Side-chain changes in a minibinder against a bacterial TPM domain

The target, from a bacterial TPM domain-containing protein: MQDSGAKWKRFTGWSNLEGQWLRRKHFTTEVLAHIAEHIRQSEQGHTGELMLAVEAVSPEHEPDSRMRALEVFGRLRVWDTPLNTGVLLYLALDRHSIQIIADRGIAAPDDLWEQVSDRLQSRLQQKDYAAGVLAAVDDIEKILATRCPAVSGPQGNANDLPNEPVLL

The starting minibinder, 76 residues long: EDLYEDRKHTREERRRMLEELLRRYRRIVEEFARRRREREDDDEEAERRLFREKYLRLRDLAEKYGFVFIPSRKWN

Predicted starting complex, target first:
């Protein structure tokens, strides 16, 4: 079935349609539940907290996915951890964009985060969406396990943030 | 003084700072969208330069508060 009318909206509509299709096809309830359980298990052993956010369609007139990621970071309260050890992995599916924002308490060298982004980029270029994201989650959780060791006692538990990925 | 910086950025202070940063960003984006609606011509690049300047100031402010932006990546 061809719809030639959709071609004339290529610059304004195709990215939105692709973003919605990618979310629907690759970030299913089963995939998200699997990722959520993996995050939950990993974070029992450290004080770092990862939030994954996947946005199918960026807001209209949004000029920069990096600042959109900061807005998401704020709205999802990734900043809201006792030791400032939250990190956001943000995907804008319509923009094909990967962004990581880490809070100051993690104290990891930037090149560790860049390696995560590079490996995820390579997997997404191969259309390996669910497995690639799960691998990126693993990479991030290893950084957190090293840089945000567990604490004993009544200090805040690292599991203050939801483990479920957020679909935007 | 240096000891106070870790203690003085309580969760409530960081919440307020982030909310203010986001409020400024939303205002900038809304102003950009409004100007595009009011102008039908092709002066969009000049307005994008103005937006980029304001964005860079907000990014610098966010980094001052300790948020680390990792360079973005794109896939095809």
């Amino acid at each position: 079935m061809q719809d030639s009318g959709a071609k004339w909206k290529r610059f304004t509509g195709w990215s939105n349609l692709e973003g919605q299709w990618l979310r629907r096809k690759h970030f299913t309830t089963e995939v998200l539940a699997h990722i959520a359980e993996h995050i939950r298990q990993s974070e029992q052993g450290h004080t770092g907290e990862l939030m994954l956010a996947v946005e199918a369609v960026s807001p209209e007139h949004e000029p920069d996915s990096r600042m959109r990621a900061l807005e998401v970071f704020g709205r999802l309260r990734v900043w809201d951890t006792p030791l400032n050890t939250g990190v956001l992995l943000y995907l804008a599916l319509d923009r094909h964009s990967i962004q990581i924002i880490a809070d100051r308490g993690i104290a990891a060298p930037d090149d560790l985060w860049e390696q995560v982004s590079d490996r995820l980029q390579s997997r997404l270029q191969q259309k390996d969406y669910a497995a690639g994201v799960l691998a990126a989650v693993d990479d991030i959780e290893k950084i957190l396990a090293t840089r945000c060791p567990a604490v004993s006692g009544p200090q805040g538990n690292a599991n203050d943030l939801p483990n479920e990925p957020v679909l935007l | 003084e240096d000891l106070y910086e870790d203690r003085k950025h309580t969760r409530e202070e960081r919440r307020r700072m982030l909310e203010e940063l986001l409020r400024r960003y939303r205002r900038i984006v809304e102003e950009f969208a409004r100007r595009r609606r009011e102008r039908e011509d092709d002066d969009e690049e000049a307005e994008r330069r103005l937006f980029r300047e304001k964005y860079l100031r907000l990014r610098d402010l966010a980094e001052k508060y300790g948020f680390v932006f990792i360079p973005s990546r794109k896939w095809n």

The binder's first helix lay across target L70, G74 and W79, and its second helix sat near target P63 to M67. Its C-terminal strands and their connecting loop followed the target strand from H96 to D103, ending beside target L124 and Y129. All structures and binding outcomes here were computed, and none was checked by experiment. Each variant was compared with the parent, meaning the best design at that point.

1. The F67V variant probably bound the target worse, according to the prediction. In the binder's first strand, F67 had rested against target F73, W79 and D103. The variant could not be placed reliably, but valine was plausibly too short to reach that largely aromatic patch.

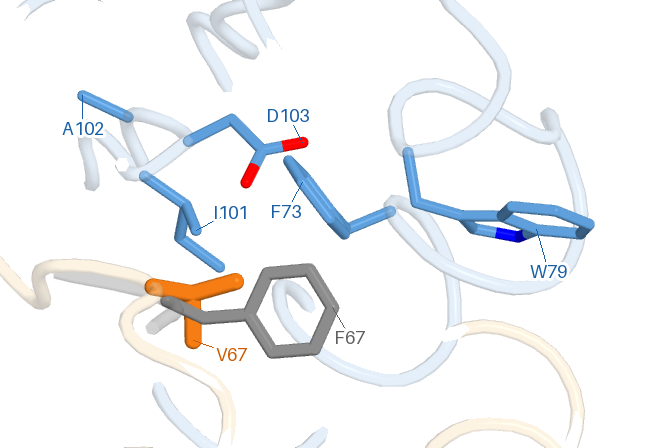
F67V is shown with the old side chain gray, the new one orange, and target F73, W79, I101, A102 and D103 blue. Each close-up shows one of several predicted models, with close polar atoms joined by dashes; the text counts only contacts that most of the models share.

2. For W75R, the predicted outcome was a far looser binder than the parent. In the binder's second strand, W75 had nestled among target L93, I98, L124, Q125 and Y129 and hydrogen-bonded to H96. No dependable bound structure emerged for the variant, though a charged side chain presumably suited this mostly hydrophobic pocket poorly.

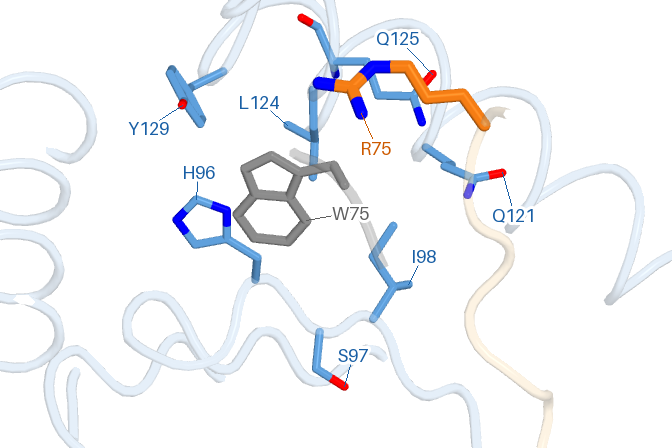
W75R is laid onto the parent's pose, beside target H96, I98, L124, Q125 and Y129.

3. Modelling F51D gave greatly improved binding. In the binder's second helix, F51 had touched target P63, whereas the aspartate found no consistent partner. Elsewhere, binder L22 and R26 gained contact with target M67, and binder Y25 traded target E62 for R66. This rearrangement may have helped, but the contacts at position 51 did not explain the gain. F51D was carried forward.

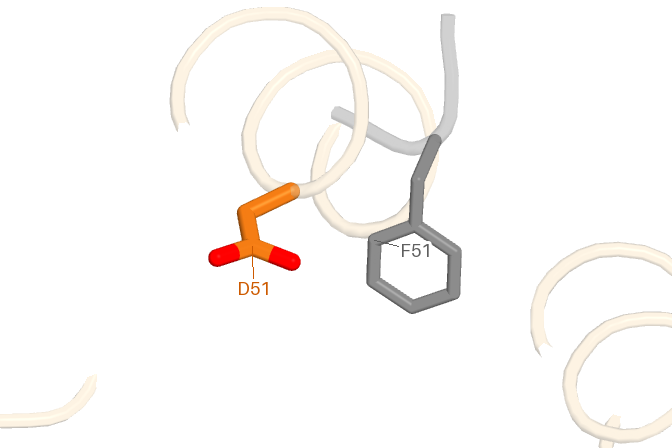
F51D is shown with the old binder laid onto the new pose and no target residue near enough to draw.

4. After R14Y, the binder was expected to bind far more loosely. R14, in its first helix, had formed a salt bridge with target D103 and a hydrogen bond with N84. Tyrosine lay against target W79, N84 and R104 but made neither bond, suggesting that aromatic contact could not replace those polar interactions.

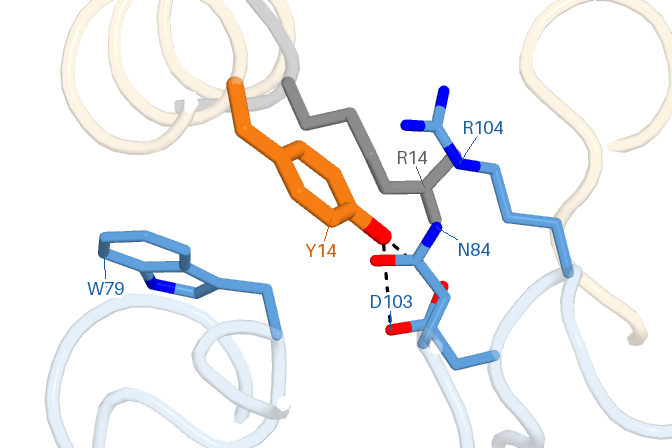
R14Y is shown with target W79, N84, D103 and R104.

5. With R15V, computed binding deteriorated against the parent. Both side chains touched target W79, so the contacts left the loss unexplained. Valine branches close to the backbone and may have suited the binder's first helix less well.

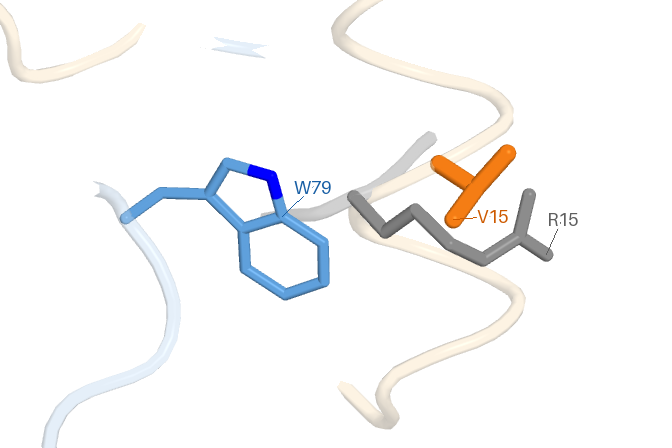
R15V is shown beside target W79.

6. The L21N variant was predicted to bind far worse. L21, in the binder's first helix, had leaned on target L70, while asparagine made no lasting contact. Binder Y25 and V29 also lost their respective contacts with target R66 and D64. A small polar residue probably disrupted the helix's hydrophobic face.

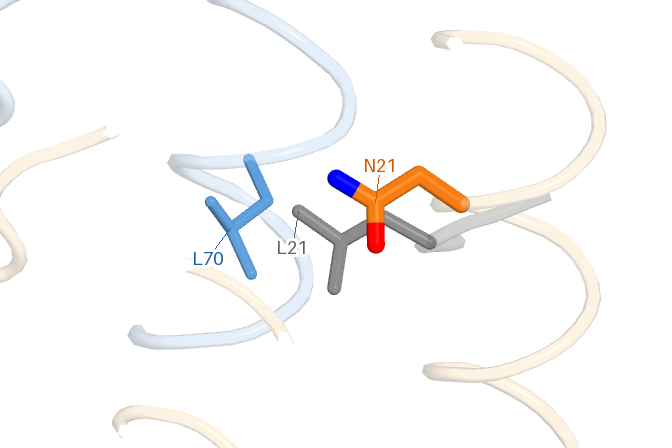
L21N is shown beside target L70.

7. For W75Q, the computed outcome was a much looser binder. Glutamine left the tryptophan's pocket and only grazed target R66 and Q99, while binder R73 lost its backbone hydrogen bond to target I98. Together with W75R, this suggested that the large ring anchored the binder's second strand.

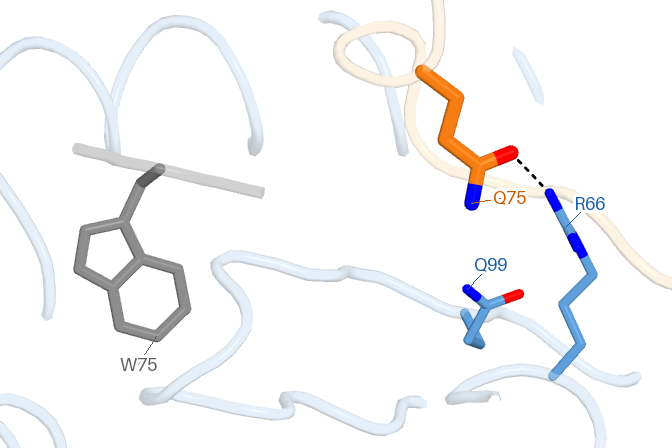
W75Q is shown near target R66 and Q99, with the old binder laid onto the new pose.

8. The model indicated greatly improved binding for S72L. In the loop between the binder's strands, serine had only brushed target R66, I98 and Q99. Leucine settled against target S65, R66, S97 and Q99, and binder F69 exchanged target L70 for R66 and Q99. Even polar residues have carbon-rich stretches, which leucine probably covered better. S72L joined F51D in the parent.

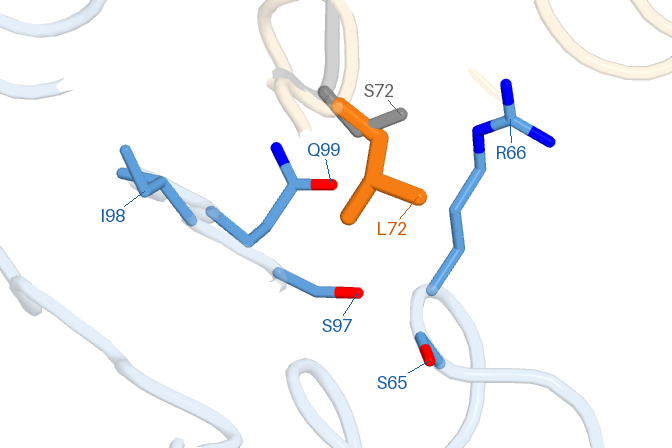
S72L is shown with target S65, R66, S97, I98 and Q99.

9. After D51T, the binder was predicted to bind more loosely. In the current parent, binder D51 formed a salt bridge with target R66, which threonine hardly reached. The negative charge therefore seemed useful here, although that pairing had not been evident when the aspartate was introduced.

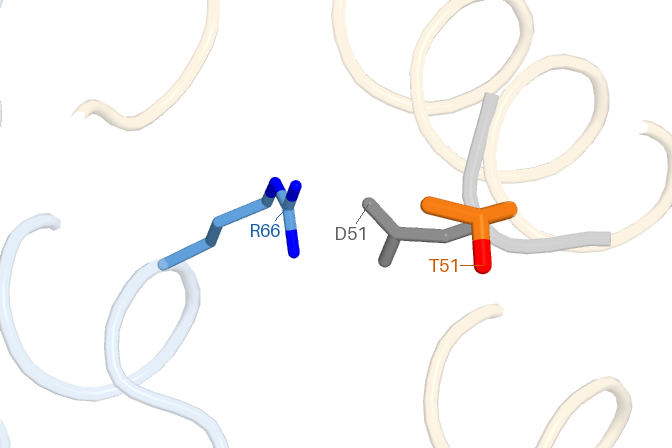
D51T is shown beside target R66.

10. With E63W, modelled binding held steady. E63, in the binder's second helix, had formed a salt bridge with target R104. Tryptophan instead lay against that arginine and made a backbone hydrogen bond to it, while binder D2 took up a salt bridge with it. These exchanges may have balanced out, and the mutation was not kept.

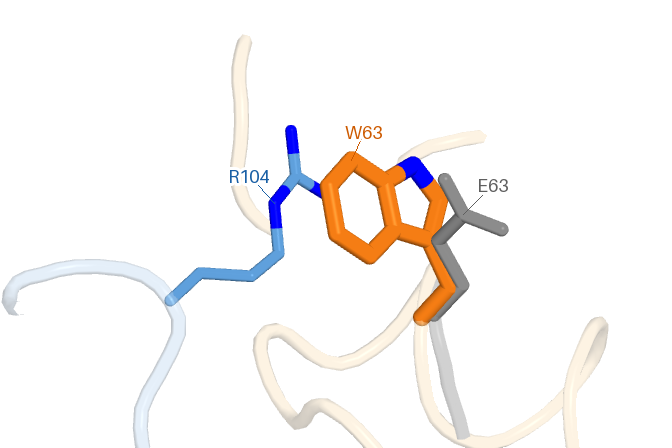
E63W is shown beside target R104.

11. The P71N variant bound about as well as the parent in the prediction. This binder loop position traded contact with target E114 for a hydrogen bond to R66. Neighbouring binder I70 gained a backbone hydrogen bond with target I100 and lost one to Q99, apparently an even exchange. Proline stayed.

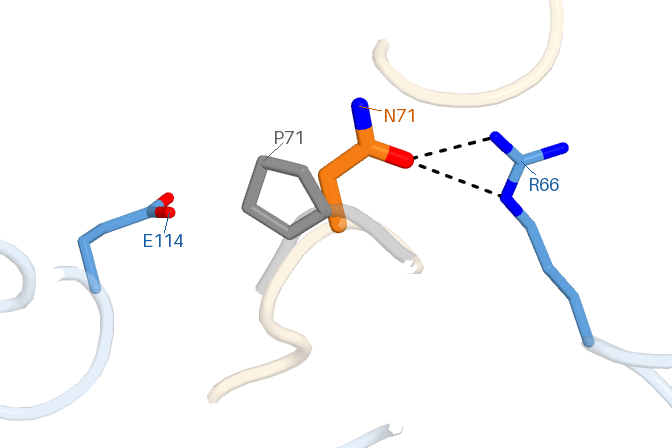
P71N is shown with target R66 and E114.

12. For R73H, the predicted outcome was a binder on par with the parent. In the binder's second strand, histidine gave up arginine's salt bridges with target E114 and D118, but hydrogen-bonded to D118 and preserved the backbone pairing with I98. That pairing may have mattered more than charge. Arginine was retained.

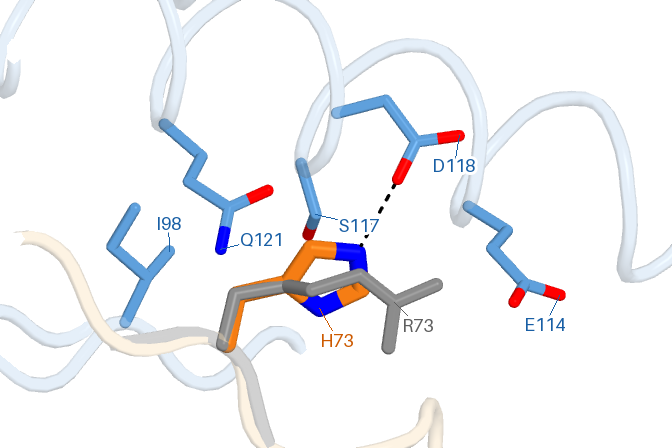
R73H is shown with target I98, E114, S117, D118 and Q121.

13. Modelling R11F gave essentially unaltered binding. R11, in the binder's first helix, had formed a salt bridge with target D80, whereas phenylalanine rested against target R77, W79 and D80. Either the added surface compensated or the bridge contributed little. The parent was unchanged.

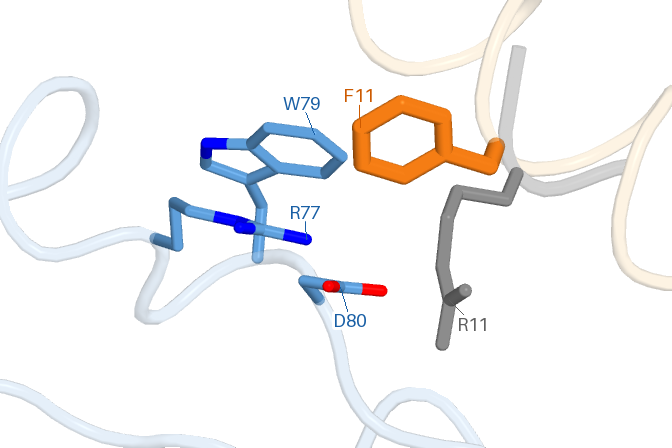
R11F is shown with target R77, W79 and D80.

14. After R73V, the binder was expected to bind as before. Valine lost the salt bridges to target E114 and D118, yet still touched I98 and Q121 and kept the backbone bond to I98. As with histidine, the charge appeared dispensable, but the mutation was not carried forward.

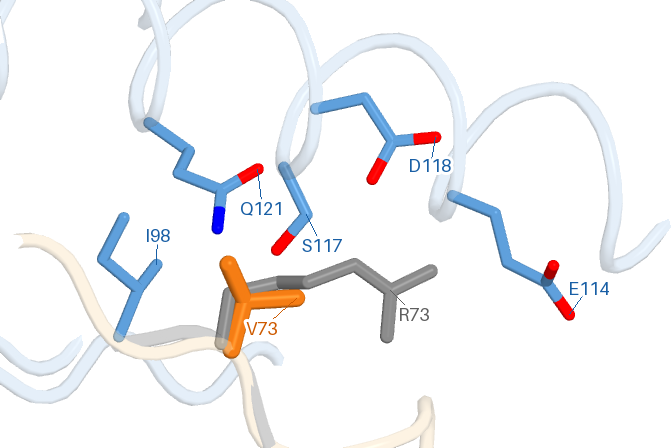
R73V is shown with target I98, E114, S117, D118 and Q121.

15. With Y25F, predicted binding improved over the parent. Both rings reached from the binder's first helix to target R66, M67 and L70, so the contacts offered no clear explanation. Burying a hydroxyl without a hydrogen-bond partner is costly, and phenylalanine may have avoided that penalty. Y25F was added to the parent.

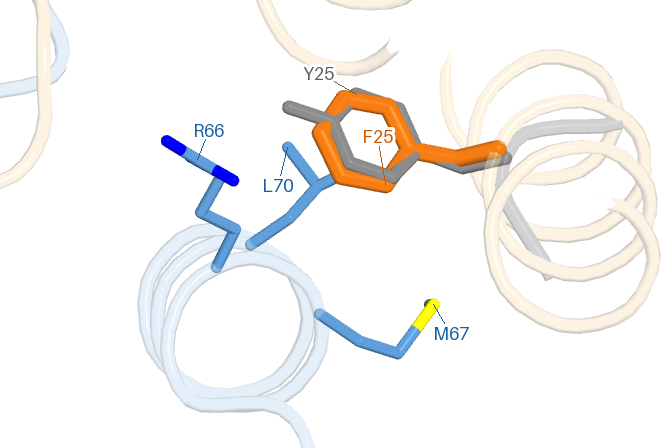
Y25F is shown with target R66, M67 and L70.

16. The E63R variant was computed to bind about equally well. Reversing this binder charge replaced the salt bridge to target R104 with a close approach of like charges, but created a bridge to target D110. Like E63W, it pointed to a tolerant position, and glutamate stayed.

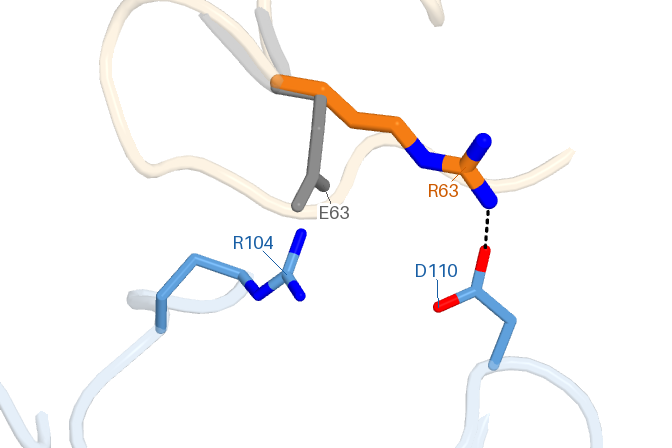
E63R is shown with target R104 and D110.

17. For R11E, the modelled outcome was a binder level with the parent. Binder R11 had paired with target D80 while sitting near the like charge of target R77. Glutamate reversed that arrangement and still touched target W79. With both charges available on the target, either sign could apparently find a partner. The mutation was not kept.

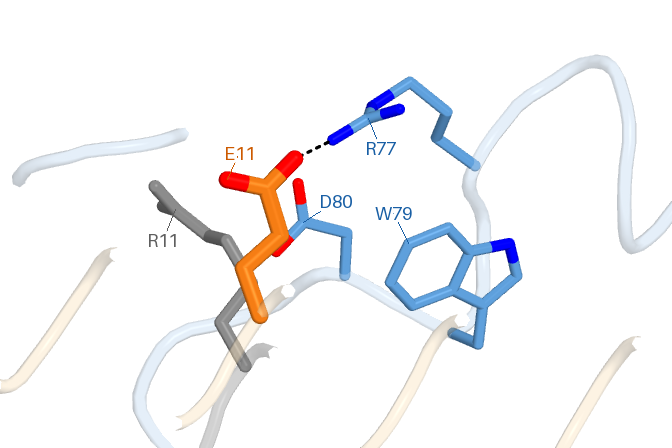
R11E is shown with target R77, W79 and D80.

The best design, Y25F+F51D+S72L, was predicted to bind far better than the start, and its interface was modelled with confidence.

Its sequence: EDLYEDRKHTREERRRMLEELLRRFRRIVEEFARRRREREDDDEEAERRLDREKYLRLRDLAEKYGFVFIPLRKWN

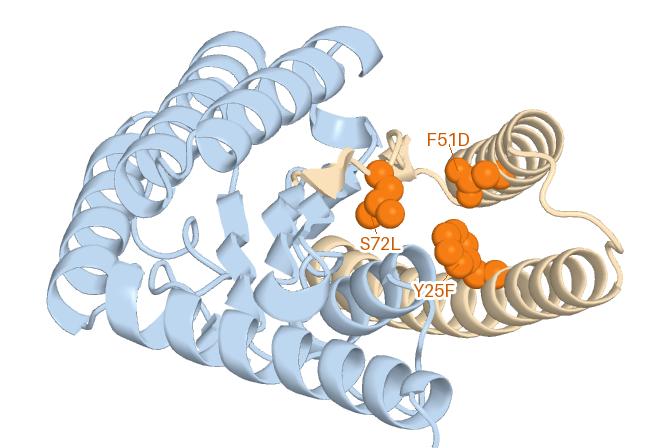
The whole final complex is shown with the target pale blue, the binder pale orange and the side chains of Y25F+F51D+S72L as orange spheres.

The predictions favored large aromatic anchors on the binder's strands: W75 in the pocket lined by target L93, I98, L124 and Y129, and F67 against target F73 and W79. Between them, leucine was preferred to serine at binder position 72, beside target R66 and Q99. On the binder's first helix, they favored hydrophobic L21 and F25 over target L70, with R15 beside target W79.

The charges that appeared to matter were binder R14, facing target D103, and binder D51, facing target R66. Binder positions 11, 63, 71 and 73 tolerated every replacement tried, so a modelled salt bridge alone did not mark a residue as important. The changes to avoid, by these predictions, were shrinking binder F67, putting polar side chains at 21 or 75, placing valine at 15, and removing the charge at 14 or 51.